The target here is a response regulator receiver protein from the cyanobacterium Pseudanabaena, and the sequence shown may be just one domain of it. Receiver domains of this family are the switch modules of bacterial two-component signaling, usually controlled by phosphorylation of an aspartate. The binder is a nanobody of 124 residues. Everything below, structures and binding outcomes alike, was computed rather than measured, so any of it could turn out to be wrong.

Target sequence: MQRRKESLENLENNLLENGSEQDLLINPLILLADDNPINIETFANYLTSRGYRVILAANGQEAIDLAIAQKPNLVLMDIQMPVLDGIAAIEIIRANPFLKHIPIVALTALAMQGDREKCMAVGANEYLAKPVQLSHLTATIQRLLSSSA
Starting nanobody: QVQLVESGGGLVQAGGSLKVSCAASGRTFNFGIMAWFRQAPGKEREFVSGIKIGGGTKYADSVKGRFTISRDNTKNTVSLQMDSLKPEDTAVYYCAADLILPKWRESEDDYDYWGQGTQVTVSS

Co-folded model of the target and the binder:
């Protein structure tokens, strides 16, 4: 206990003193906004197995609230959600000066009319059509976290 | 502010069954993990059972086979069905939750959200 605690405190102190973009990438926090239980289980389990921390929102309003409260390193935003859709949520996040820099990957059904231009116009950094290939998702996340960092 | 509220505690005879439930009040979040802890008089609070948003469950050895944890993600509620109750199960049962979905957390220090507890009393 004490030895683990001292080791963690040293690590935390080092991160605070260095304050670098690389320190933010050690265990990046991903906000996953999706209301489909199958997607939640699939993406959350995969992302946590790859070393990411994950917080979950079931709609656009929850995504905004959690982005404000938890300041995630990246948002995976399903566009078609109940209550407040993902397009509206992206707009609100981009209007917030403390959140507007957070990378946002829009996830959308292959048959969705909206398409890439609408997502990008409201401020998404990337667009991925469902069904999402998990290796492509991870590569996209890594690229965006490296670029925005 | 999110507050967890337990319900369903009470008095039951040994061998009986009881269901305790927990719901978030105020702002609703999808907690990555929800759990039940319990504290008997004069003892430390101990982990009873936990459930991840994706459905994975874990049980303390003392309750395996007798207790069943479940959650309703649309209502952000967690329940604990307690069967074959013993006097040793007498305790205040606390709901706990955390937003972040990492590995299993059995220590009370690993949870940021707590309820006020509900009393379960098992008479012999």
């Amino acid at each position: 206990m004490q030895r683990r605690k001292e080791s963690l405190e040293n690590l935390e102190n080092n991160l605070l003193e260095n304050g670098s973009e690389q320190d933010l990438l050690i265990n990046p926090l991903i906000l996953l906004a999706d209301d489909n239980p199958i997607n939640i289980e699939t993406f959350a389990n995969y992302l946590t197995s790859r070393g990411y921390r994950v917080i979950l929102a079931a709609n656009g309003q929850e995504a905004i609230d959690l982005a404000i409260a938890q300041k995630p390193n990246l948002v995976l935003m399903d566009i078609q959600m109940p209550v407040l859709d993902g397009i509206a949520a992206i707009e609100i996040i981009r209007a917030n000066p403390f959140l507007k820099h957070i990378p946002i990957v829009a996830l959308t059904a292959l048959a969705m009319q909206g398409d890439r231009e609408k997502c990008m116009a409201v401020g998404a950094n990337e667009y991925l059509a469902k069904p999402v290939q998990l290796s492509h998702l991870t590569a996209t996340i890594q690229r965006l976290l490296s670029s925005s960092a | 502010q999110v507050q967890l509220v337990e319900s369903g505690g009470g008095l039951v005879q040994a061998g009986g069954s009881l269901k305790v439930s927990c719901a978030a009040s105020g702002r609703t979040f999808n907690f990555g993990i929800m759990a039940w802890f319990r504290q008997a008089p004069g003892k430390e609070r101990e982990f009873v059972s936990g459930i991840k948003i994706g459905g994975g469950t874990k049980y303390a050895d003392s309750v395996k086979g007798r207790f069943t944890i479940s959650r309703d993600n649309t209502k952000n509620t967690v329940s604990l069905q307690m069967d074959s109750l013993k006097p040793e199960d007498t305790a205040v049962y606390y709901c706990a939750a955390d937003l972040i979905l990492p590995k299993w957390r059995e220590s009370e220090d690993d949870y940021d959200y707590w309820g006020q507890g509900t009393q379960v009393t098992v008479s012999s």

Numbering is sequential along each chain, so the nanobody positions won't match the usual antibody schemes. The starting site on the target was a mostly greasy patch, with I40 and T48 on one helix, R53, V54, I55 and L56 on a neighboring strand, and D65 and L66 on another helix. L29 also contributed. In the nanobody, CDR1 reached D65, L66 and L56 through R27, F29 and N30. CDR2 put I53 on I40 and L56. CDR3 supplied L99 against L66, I100 against L29, R53 and I55, and L101 against T48, with a backbone-to-backbone hydrogen bond from L101 to V54. Each trial below was built on the best design up to that point, which I'll call the baseline.

Trial 1 was R27T/I53V. In CDR1, R27 packed on target D65 and formed a salt bridge with it, while I53 in CDR2 sat against I40 and L56. Quick pass on R27T/I53V: predicted to hurt binding, so the baseline stayed put. The model didn't settle on a trustworthy placement for either new residue. Threonine can't replace arginine's positive charge and valine is smaller than isoleucine, so both edits plausibly cost something, but the trial can't split the blame.

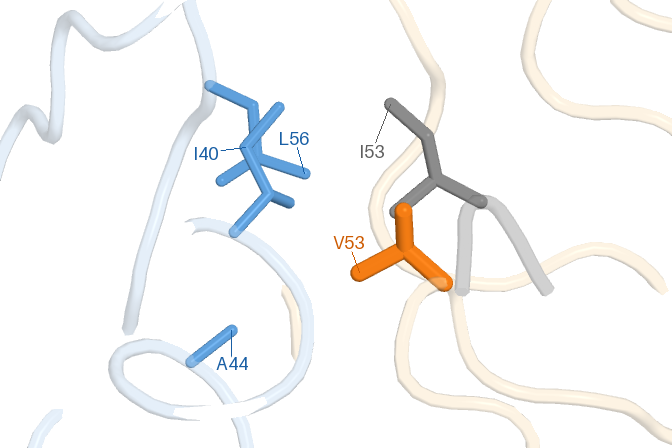
Close-up of I53V, with the old side chain in gray, the new one in orange and target residues I40, A44 and L56 in blue. Throughout, dashed lines are the polar contacts of just the one model drawn; the text counts only contacts that most of the models share.

Trial 2 was L101K, a single edit in CDR3. L101 packed on target T48 and shared the backbone hydrogen bond with V54. Carrying L101K, the complex was predicted to be far less stable than the baseline, and the edit was dropped. No reliable pose came out for K101. The likely problem is a charged side chain where a greasy one had been packing.

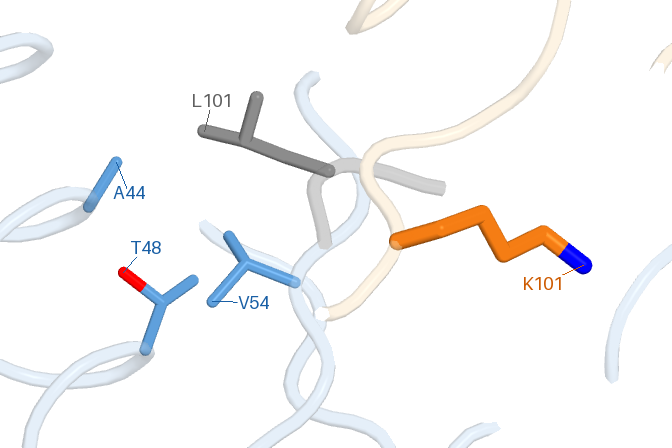
Close-up of L101K, the variant laid onto the earlier design's pose, near target residues A44, T48 and V54.

Trial 3 was I53Y, back in CDR2, where I53 packed on target I40 and L56. Modeling suggested that, upon I53Y, the binder gained affinity for the target, and Y53 became part of the baseline. The tyrosine packed on the same two residues, I40 and L56. A larger aromatic side chain probably covers that greasy pair better than isoleucine did.

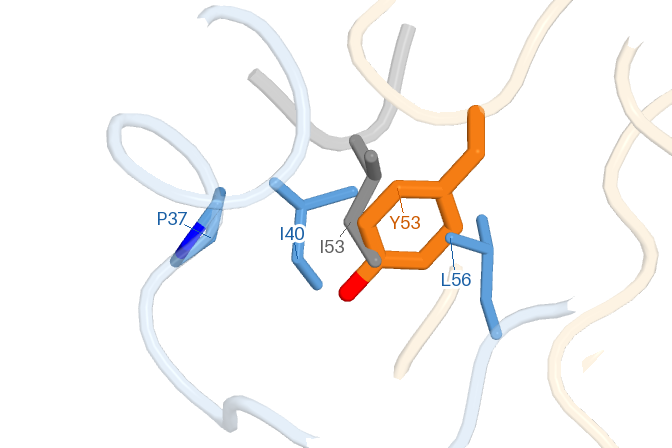
Close-up of I53Y, with target residues P37, I40 and L56.

Trial 4 was R27N/K103N, one edit in CDR1 and one in CDR3. In the new baseline neither R27 nor K103 held a steady contact with the target; the R27 salt bridge seen at the start was no longer there. Quick pass on R27N/K103N: predicted to be binding-neutral, and the baseline was kept. Neither asparagine picked up a steady contact, which fits two positions that were contributing little to begin with.

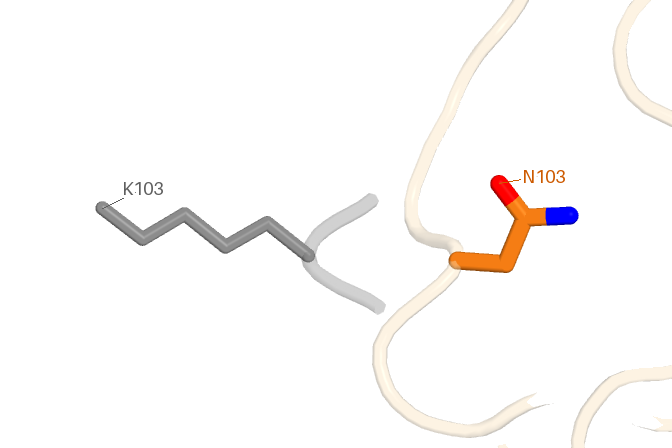
Close-up of K103N, the old binder laid onto the new pose, with no target residue close enough to be drawn.

Trial 5 was K103L, at the same CDR3 position, again starting from a lysine with no steady target contact. Carrying K103L, the complex was predicted to be about as stable as the baseline, which therefore didn't change. The pose moved, yet L103 still found nothing steady to hold. Greasy character alone buys little if the side chain has no partner.

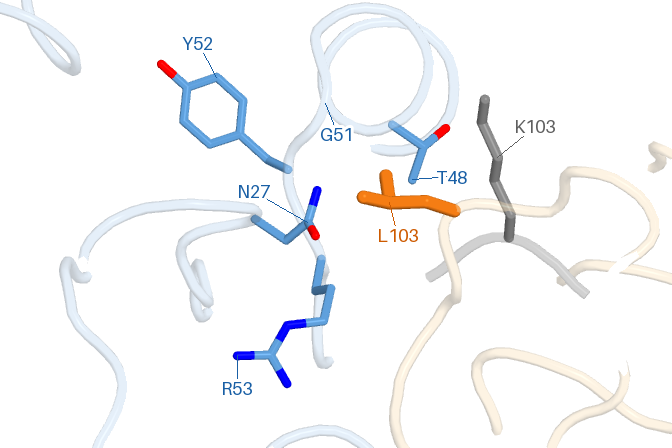
Close-up of K103L, with target residues N27, T48, G51, Y52 and R53.

Trial 6 was R27Q/L101D/P102Y. R27 was idle, L101 packed on target V54 and kept its backbone hydrogen bond there, and P102 in CDR3 was only just within reach of T48. Modeling suggested that, upon R27Q/L101D/P102Y, the binder roughly retained its affinity for the target, and the edits weren't carried forward. The pose shifted and the contacts were reshuffled. D101 gave up V54 for a salt bridge with target R4, while Y102 packed on I40, A44, N45 and L56 and hydrogen-bonded to E41. Elsewhere, binder N30, K52 and D98 gained polar contacts with the target's E62, N45 and R4, and I100 lost L29. The new aromatic and polar contacts may simply have offset what was lost.

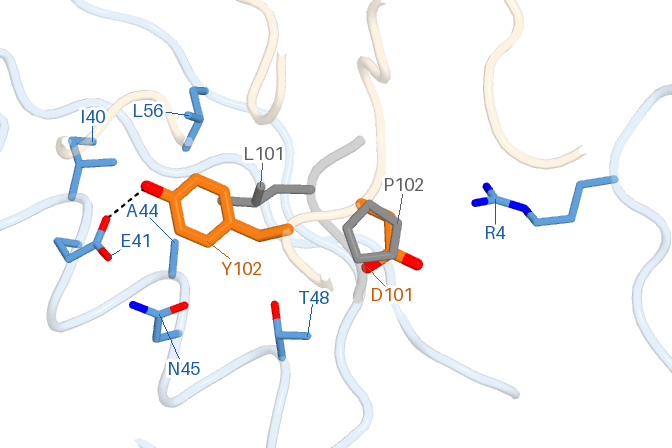
Close-up of L101D/P102Y, with target residues R4, I40, E41, A44, N45, T48 and L56.

Trial 7 was N30Y/G54R/I100F, one edit in each CDR. N30 packed on target L56, G54 came only marginally near E41, and I100 packed on L29, R53 and I55. Quick pass on N30Y/G54R/I100F: predicted to hurt binding badly, so the baseline stood. None of the three new residues had a dependable pose. All three side chains are bigger than the ones they replaced, so crowding is a fair guess, though nothing here says which one mattered.

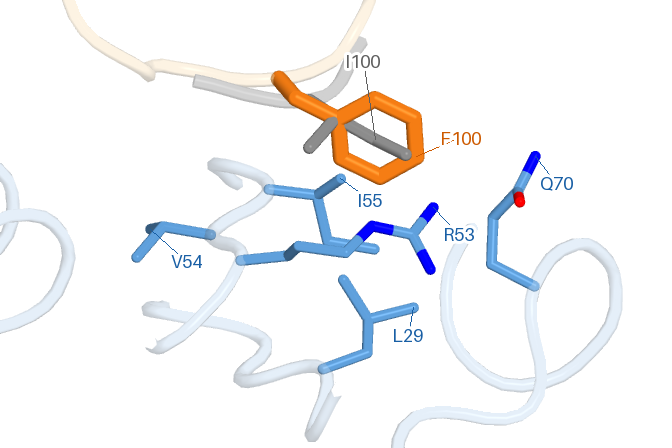
Close-up of I100F, with target residues L29, R53, V54, I55 and Q70.

Trial 8 was F29I, a lone edit in CDR1, where F29 packed on target D65 and L66. Carrying F29I, the complex was predicted to be about as stable as the baseline, and F29 was retained. I29 made no steady contact and the pose shifted. Isoleucine lacks the aromatic ring that had been covering D65 and L66, yet losing that contact showed no clear cost, so the phenylalanine was apparently not critical in this context.

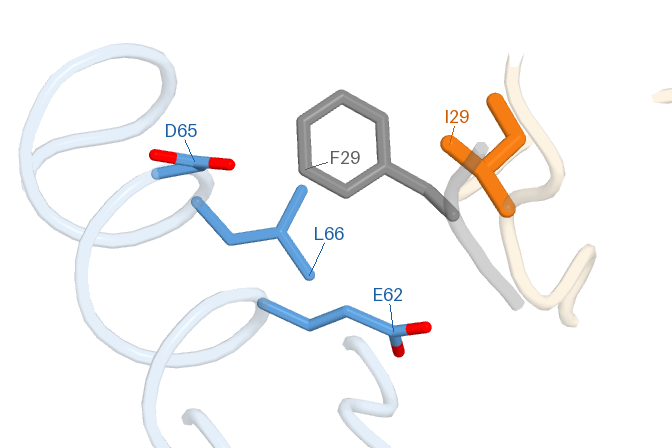
Close-up of F29I, with target residues E62, D65 and L66.

Trial 9 was R27K/T28Y/E106H. R27 in CDR1 and E106 in CDR3 had no steady target contact, and T28 in CDR1 made only a marginal one with E62. Modeling suggested that, upon R27K/T28Y/E106H, the binder kept about the same affinity for the target, so the baseline carried on unchanged. Despite a shifted pose, K27 and Y28 were only loosely near E62, and H106 touched nothing steadily. A positive charge near an acidic residue seems to count for little without a firm contact.

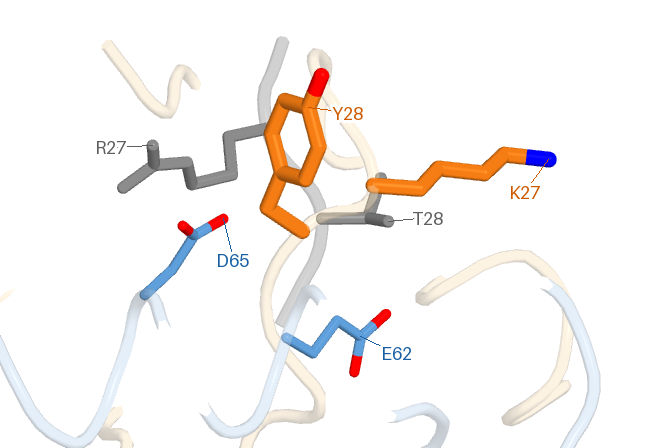
Close-up of R27K/T28Y, the old binder laid onto the new pose, with target residues E62 and D65.

Trial 10 was N30S/G54I/I100K. The old residues were the same three as in trial 7: N30 on target L56, G54 marginal to E41, and I100 on L29, R53 and I55. Quick pass on N30S/G54I/I100K: predicted to hurt binding, and none of it was kept. S30 hydrogen-bonded to E62 but left L56, I54 packed on P37, and K100 held on only to R53. Binder L99 gained I55, while L101 lost its packing on V54. A lysine facing target R53 puts like charges together, which is a plausible part of the cost.

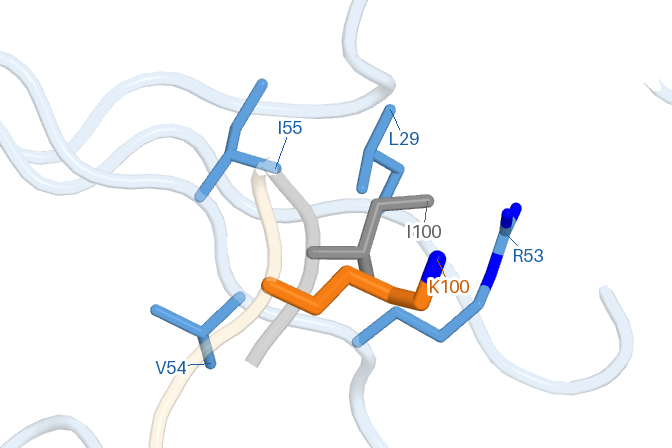
Close-up of I100K, with target residues L29, R53, V54 and I55.

Trial 11 was I100N/L101D, two neighbors in CDR3. I100 packed on target L29, R53 and I55, and L101 packed on V54 with its backbone hydrogen bond. Carrying I100N/L101D, the complex was predicted to be far less stable than the baseline, which stayed in place. Neither new residue was placed with confidence. The pair swapped two greasy side chains for polar ones at a largely greasy surface, which probably hurt, though the two can't be separated.

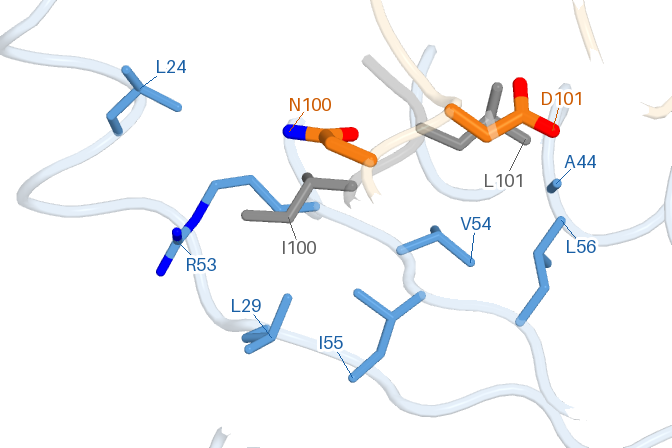
Close-up of I100N/L101D, the variant laid onto the earlier design's pose, with target residues including L29, A44, V54, I55 and L56.

Trial 12 was N30S/L101W. N30 packed on target L56, and L101 packed on V54 and shared the backbone hydrogen bond with it. Modeling suggested that, upon N30S/L101W, the binder gained affinity for the target, and both edits went into the baseline. S30 stayed on L56 and added a hydrogen bond to E62. W101 packed on E41, A44, N45, V54 and L56, hydrogen-bonded to N45 and kept the backbone link to V54. The pose shifted, bringing binder K103 onto T48 while I100 let go of L29 and I55. Tryptophan's broad aromatic surface likely suits this patch, but the serine may have helped too.

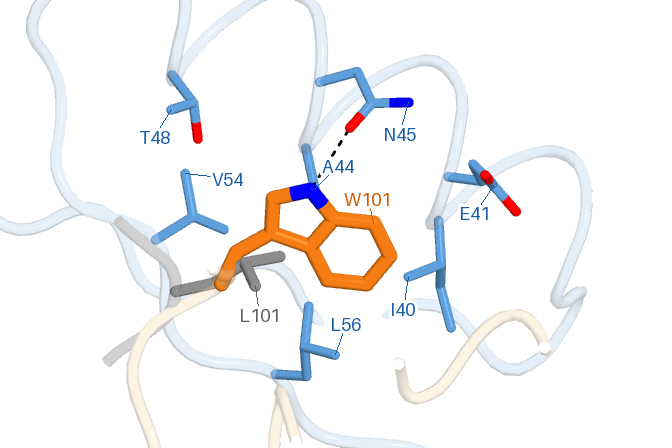
Close-up of L101W, with target residues I40, E41, A44, N45, T48, V54 and L56.

Trial 13 was G32A/K52T/G56R. G32 in CDR1 was barely in reach of target L56, K52 in CDR2 was similarly marginal to N45, and G56 in CDR2 had no steady contact. Quick pass on G32A/K52T/G56R: predicted to help binding by a large margin, and all three were carried forward. A32 packed on L56, T52 hydrogen-bonded to E41, and R56 packed on E41 and formed a salt bridge with it. Binder L99 lost L66 and Q70 in exchange. Pairing a positive side chain with acidic E41 makes chemical sense, but credit has to be shared among the three edits.

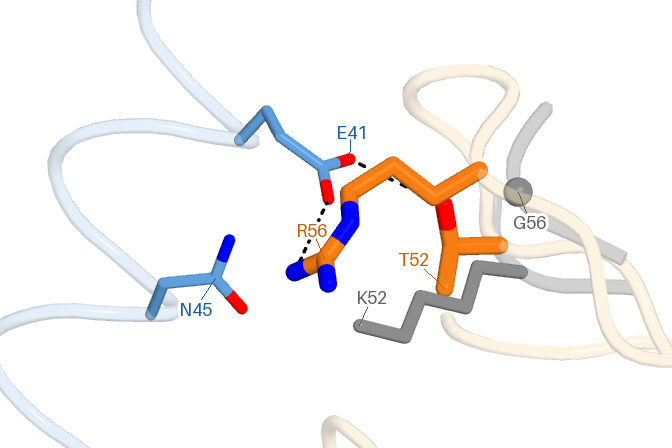
Close-up of K52T/G56R, with target residues E41 and N45.

Trial 14 was K103L/Y111F, both in CDR3. By now K103 packed on target T48, and Y111 only grazed R4. Carrying K103L/Y111F, the complex was predicted to be more stable than the baseline, so both edits joined it. L103 kept the packing on T48, F111 had no steady contact, and binder W101 lost its packing on V54. The contacts alone don't explain the gain. K103L looked neutral in trial 5, but there it had no partner, and here it came together with Y111F.

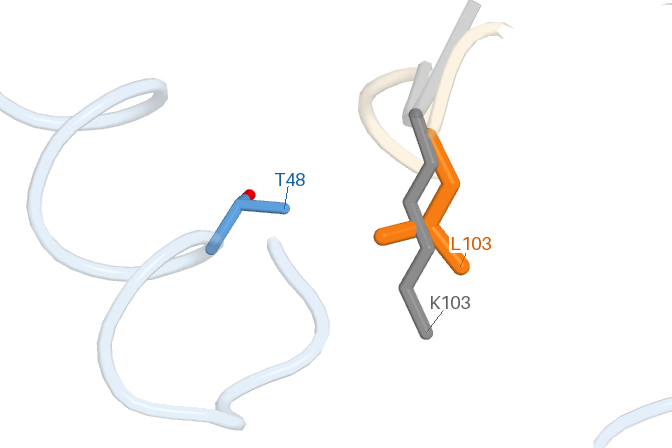
Close-up of K103L, with target residue T48.

Trial 15 was D98H, a single edit at the start of CDR3, where D98 formed a salt bridge with target R3. Modeling suggested that, upon D98H, the binder lost a great deal of affinity for the target, and D98 stayed. H98 had no steady contact. Binder R27 regained a salt bridge with D65 and W101 recovered V54, but neither made up the difference. Losing the negative charge opposite R3 is the likely reason.

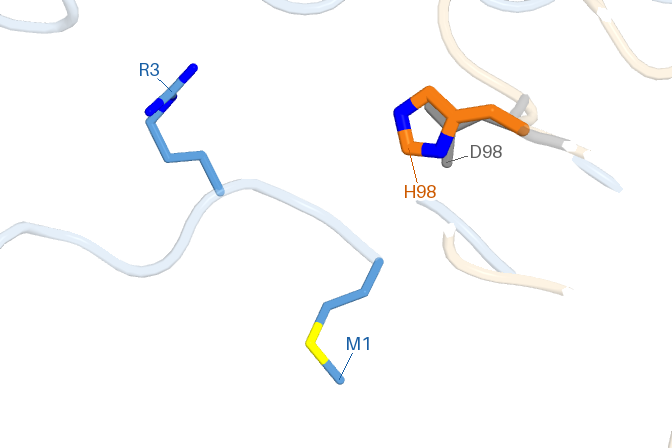
Close-up of D98H, with target residues M1 and R3.

Trial 16 was G54R/P102R. G54 in CDR2 was only marginally near target P37 and E41, and P102 in CDR3 was equally marginal to T48. Quick pass on G54R/P102R: predicted to hurt binding severely, so the baseline was left alone. R54 did form a salt bridge with E41, but R102 held nothing and the pose shifted. Binder F31 gained I40, L56 and A57, while A32 lost L56, T52 lost its hydrogen bond to E41 and Y53 lost I40. The new salt bridge probably came at the expense of contacts already in place.

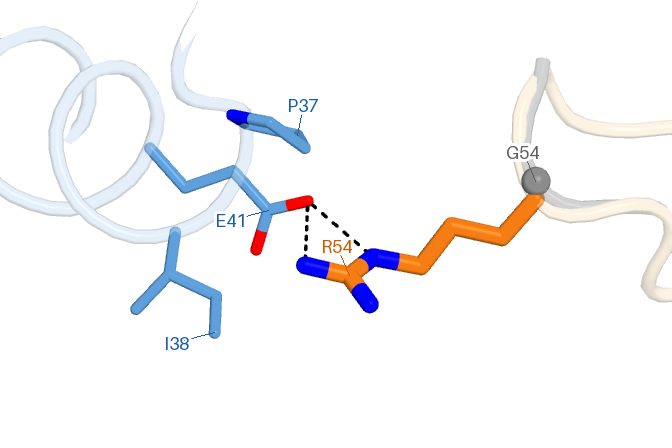
Close-up of G54R, the old binder laid onto the new pose, with target residues P37, I38 and E41.

Trial 17 was S30R/W101L. S30 hydrogen-bonded to target E62 through both its backbone and its side chain. W101 packed on I40, E41, A44, N45 and L56, with hydrogen bonds to N45 and, backbone to backbone, to V54. Carrying S30R/W101L, the complex was predicted to be far less stable than the baseline, and neither edit was kept. Neither replacement had a reliable pose. Leucine has much less surface than tryptophan to cover that patch, which may account for part of the loss, with S30R an unresolved second suspect.

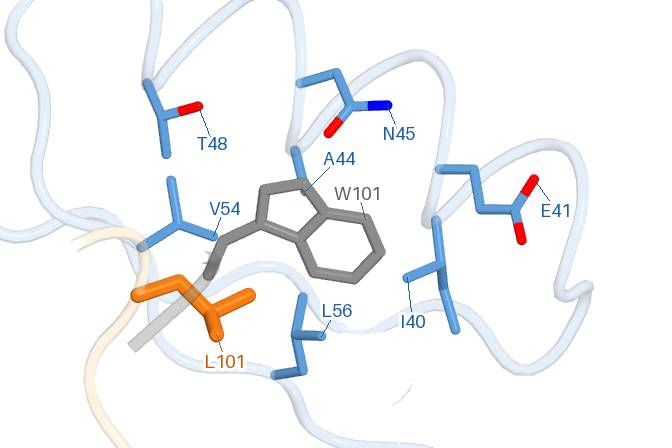
Close-up of W101L, with target residues I40, E41, A44, N45, T48, V54 and L56.

That leaves the design from trial 14 as the overall best, predicted to bind far better than the start. It carries N30S, G32A, K52T, I53Y, G56R, L101W, K103L and Y111F.

Final nanobody: QVQLVESGGGLVQAGGSLKVSCAASGRTFSFAIMAWFRQAPGKEREFVSGITYGGRTKYADSVKGRFTISRDNTKNTVSLQMDSLKPEDTAVYYCAADLIWPLWRESEDDFDYWGQGTQVTVSS

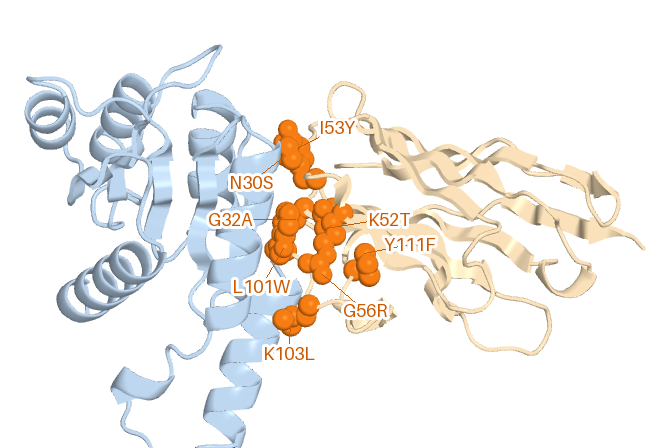
The whole final complex, target in pale blue and binder in pale orange, with the side chains that differ from the start shown as orange spheres.

So what does this target want from a binder? The predictions favor large aromatics over the greasy patch around target I40, A44 and L56. Binder position 53 is the cleanest case, since tyrosine beat isoleucine on its own. Position 101 points the same way with tryptophan, though it always changed alongside position 30. Lysine at 101 was strongly disfavored by itself; aspartate there was neutral in one combination and poor in another.

Around the patch, the predictions favor matched polarity. An acid at binder position 98 facing target R3 is well supported, because a single edit removed it at a large predicted cost. Arginine at 56 and threonine at 52, both meeting target E41, look good but arrived together with alanine at 32. A small serine at 30, hydrogen-bonding to E62, sits in the best design, while tyrosine and arginine there appeared only in combinations that did badly.

I'd keep isoleucine at 100, since phenylalanine, lysine and asparagine all featured in losing combinations, and glycine at 54, where arginine and isoleucine did too. None of those was tested alone, so treat that as caution rather than proof. Positions 27 and 103 looked tolerant while they lacked a steady partner, and leucine at 103 is reasonable once it packs on T48. Above all, avoid trading an established contact for a new charge: in trial 16, even a salt bridge to E41 didn't offset the predicted loss.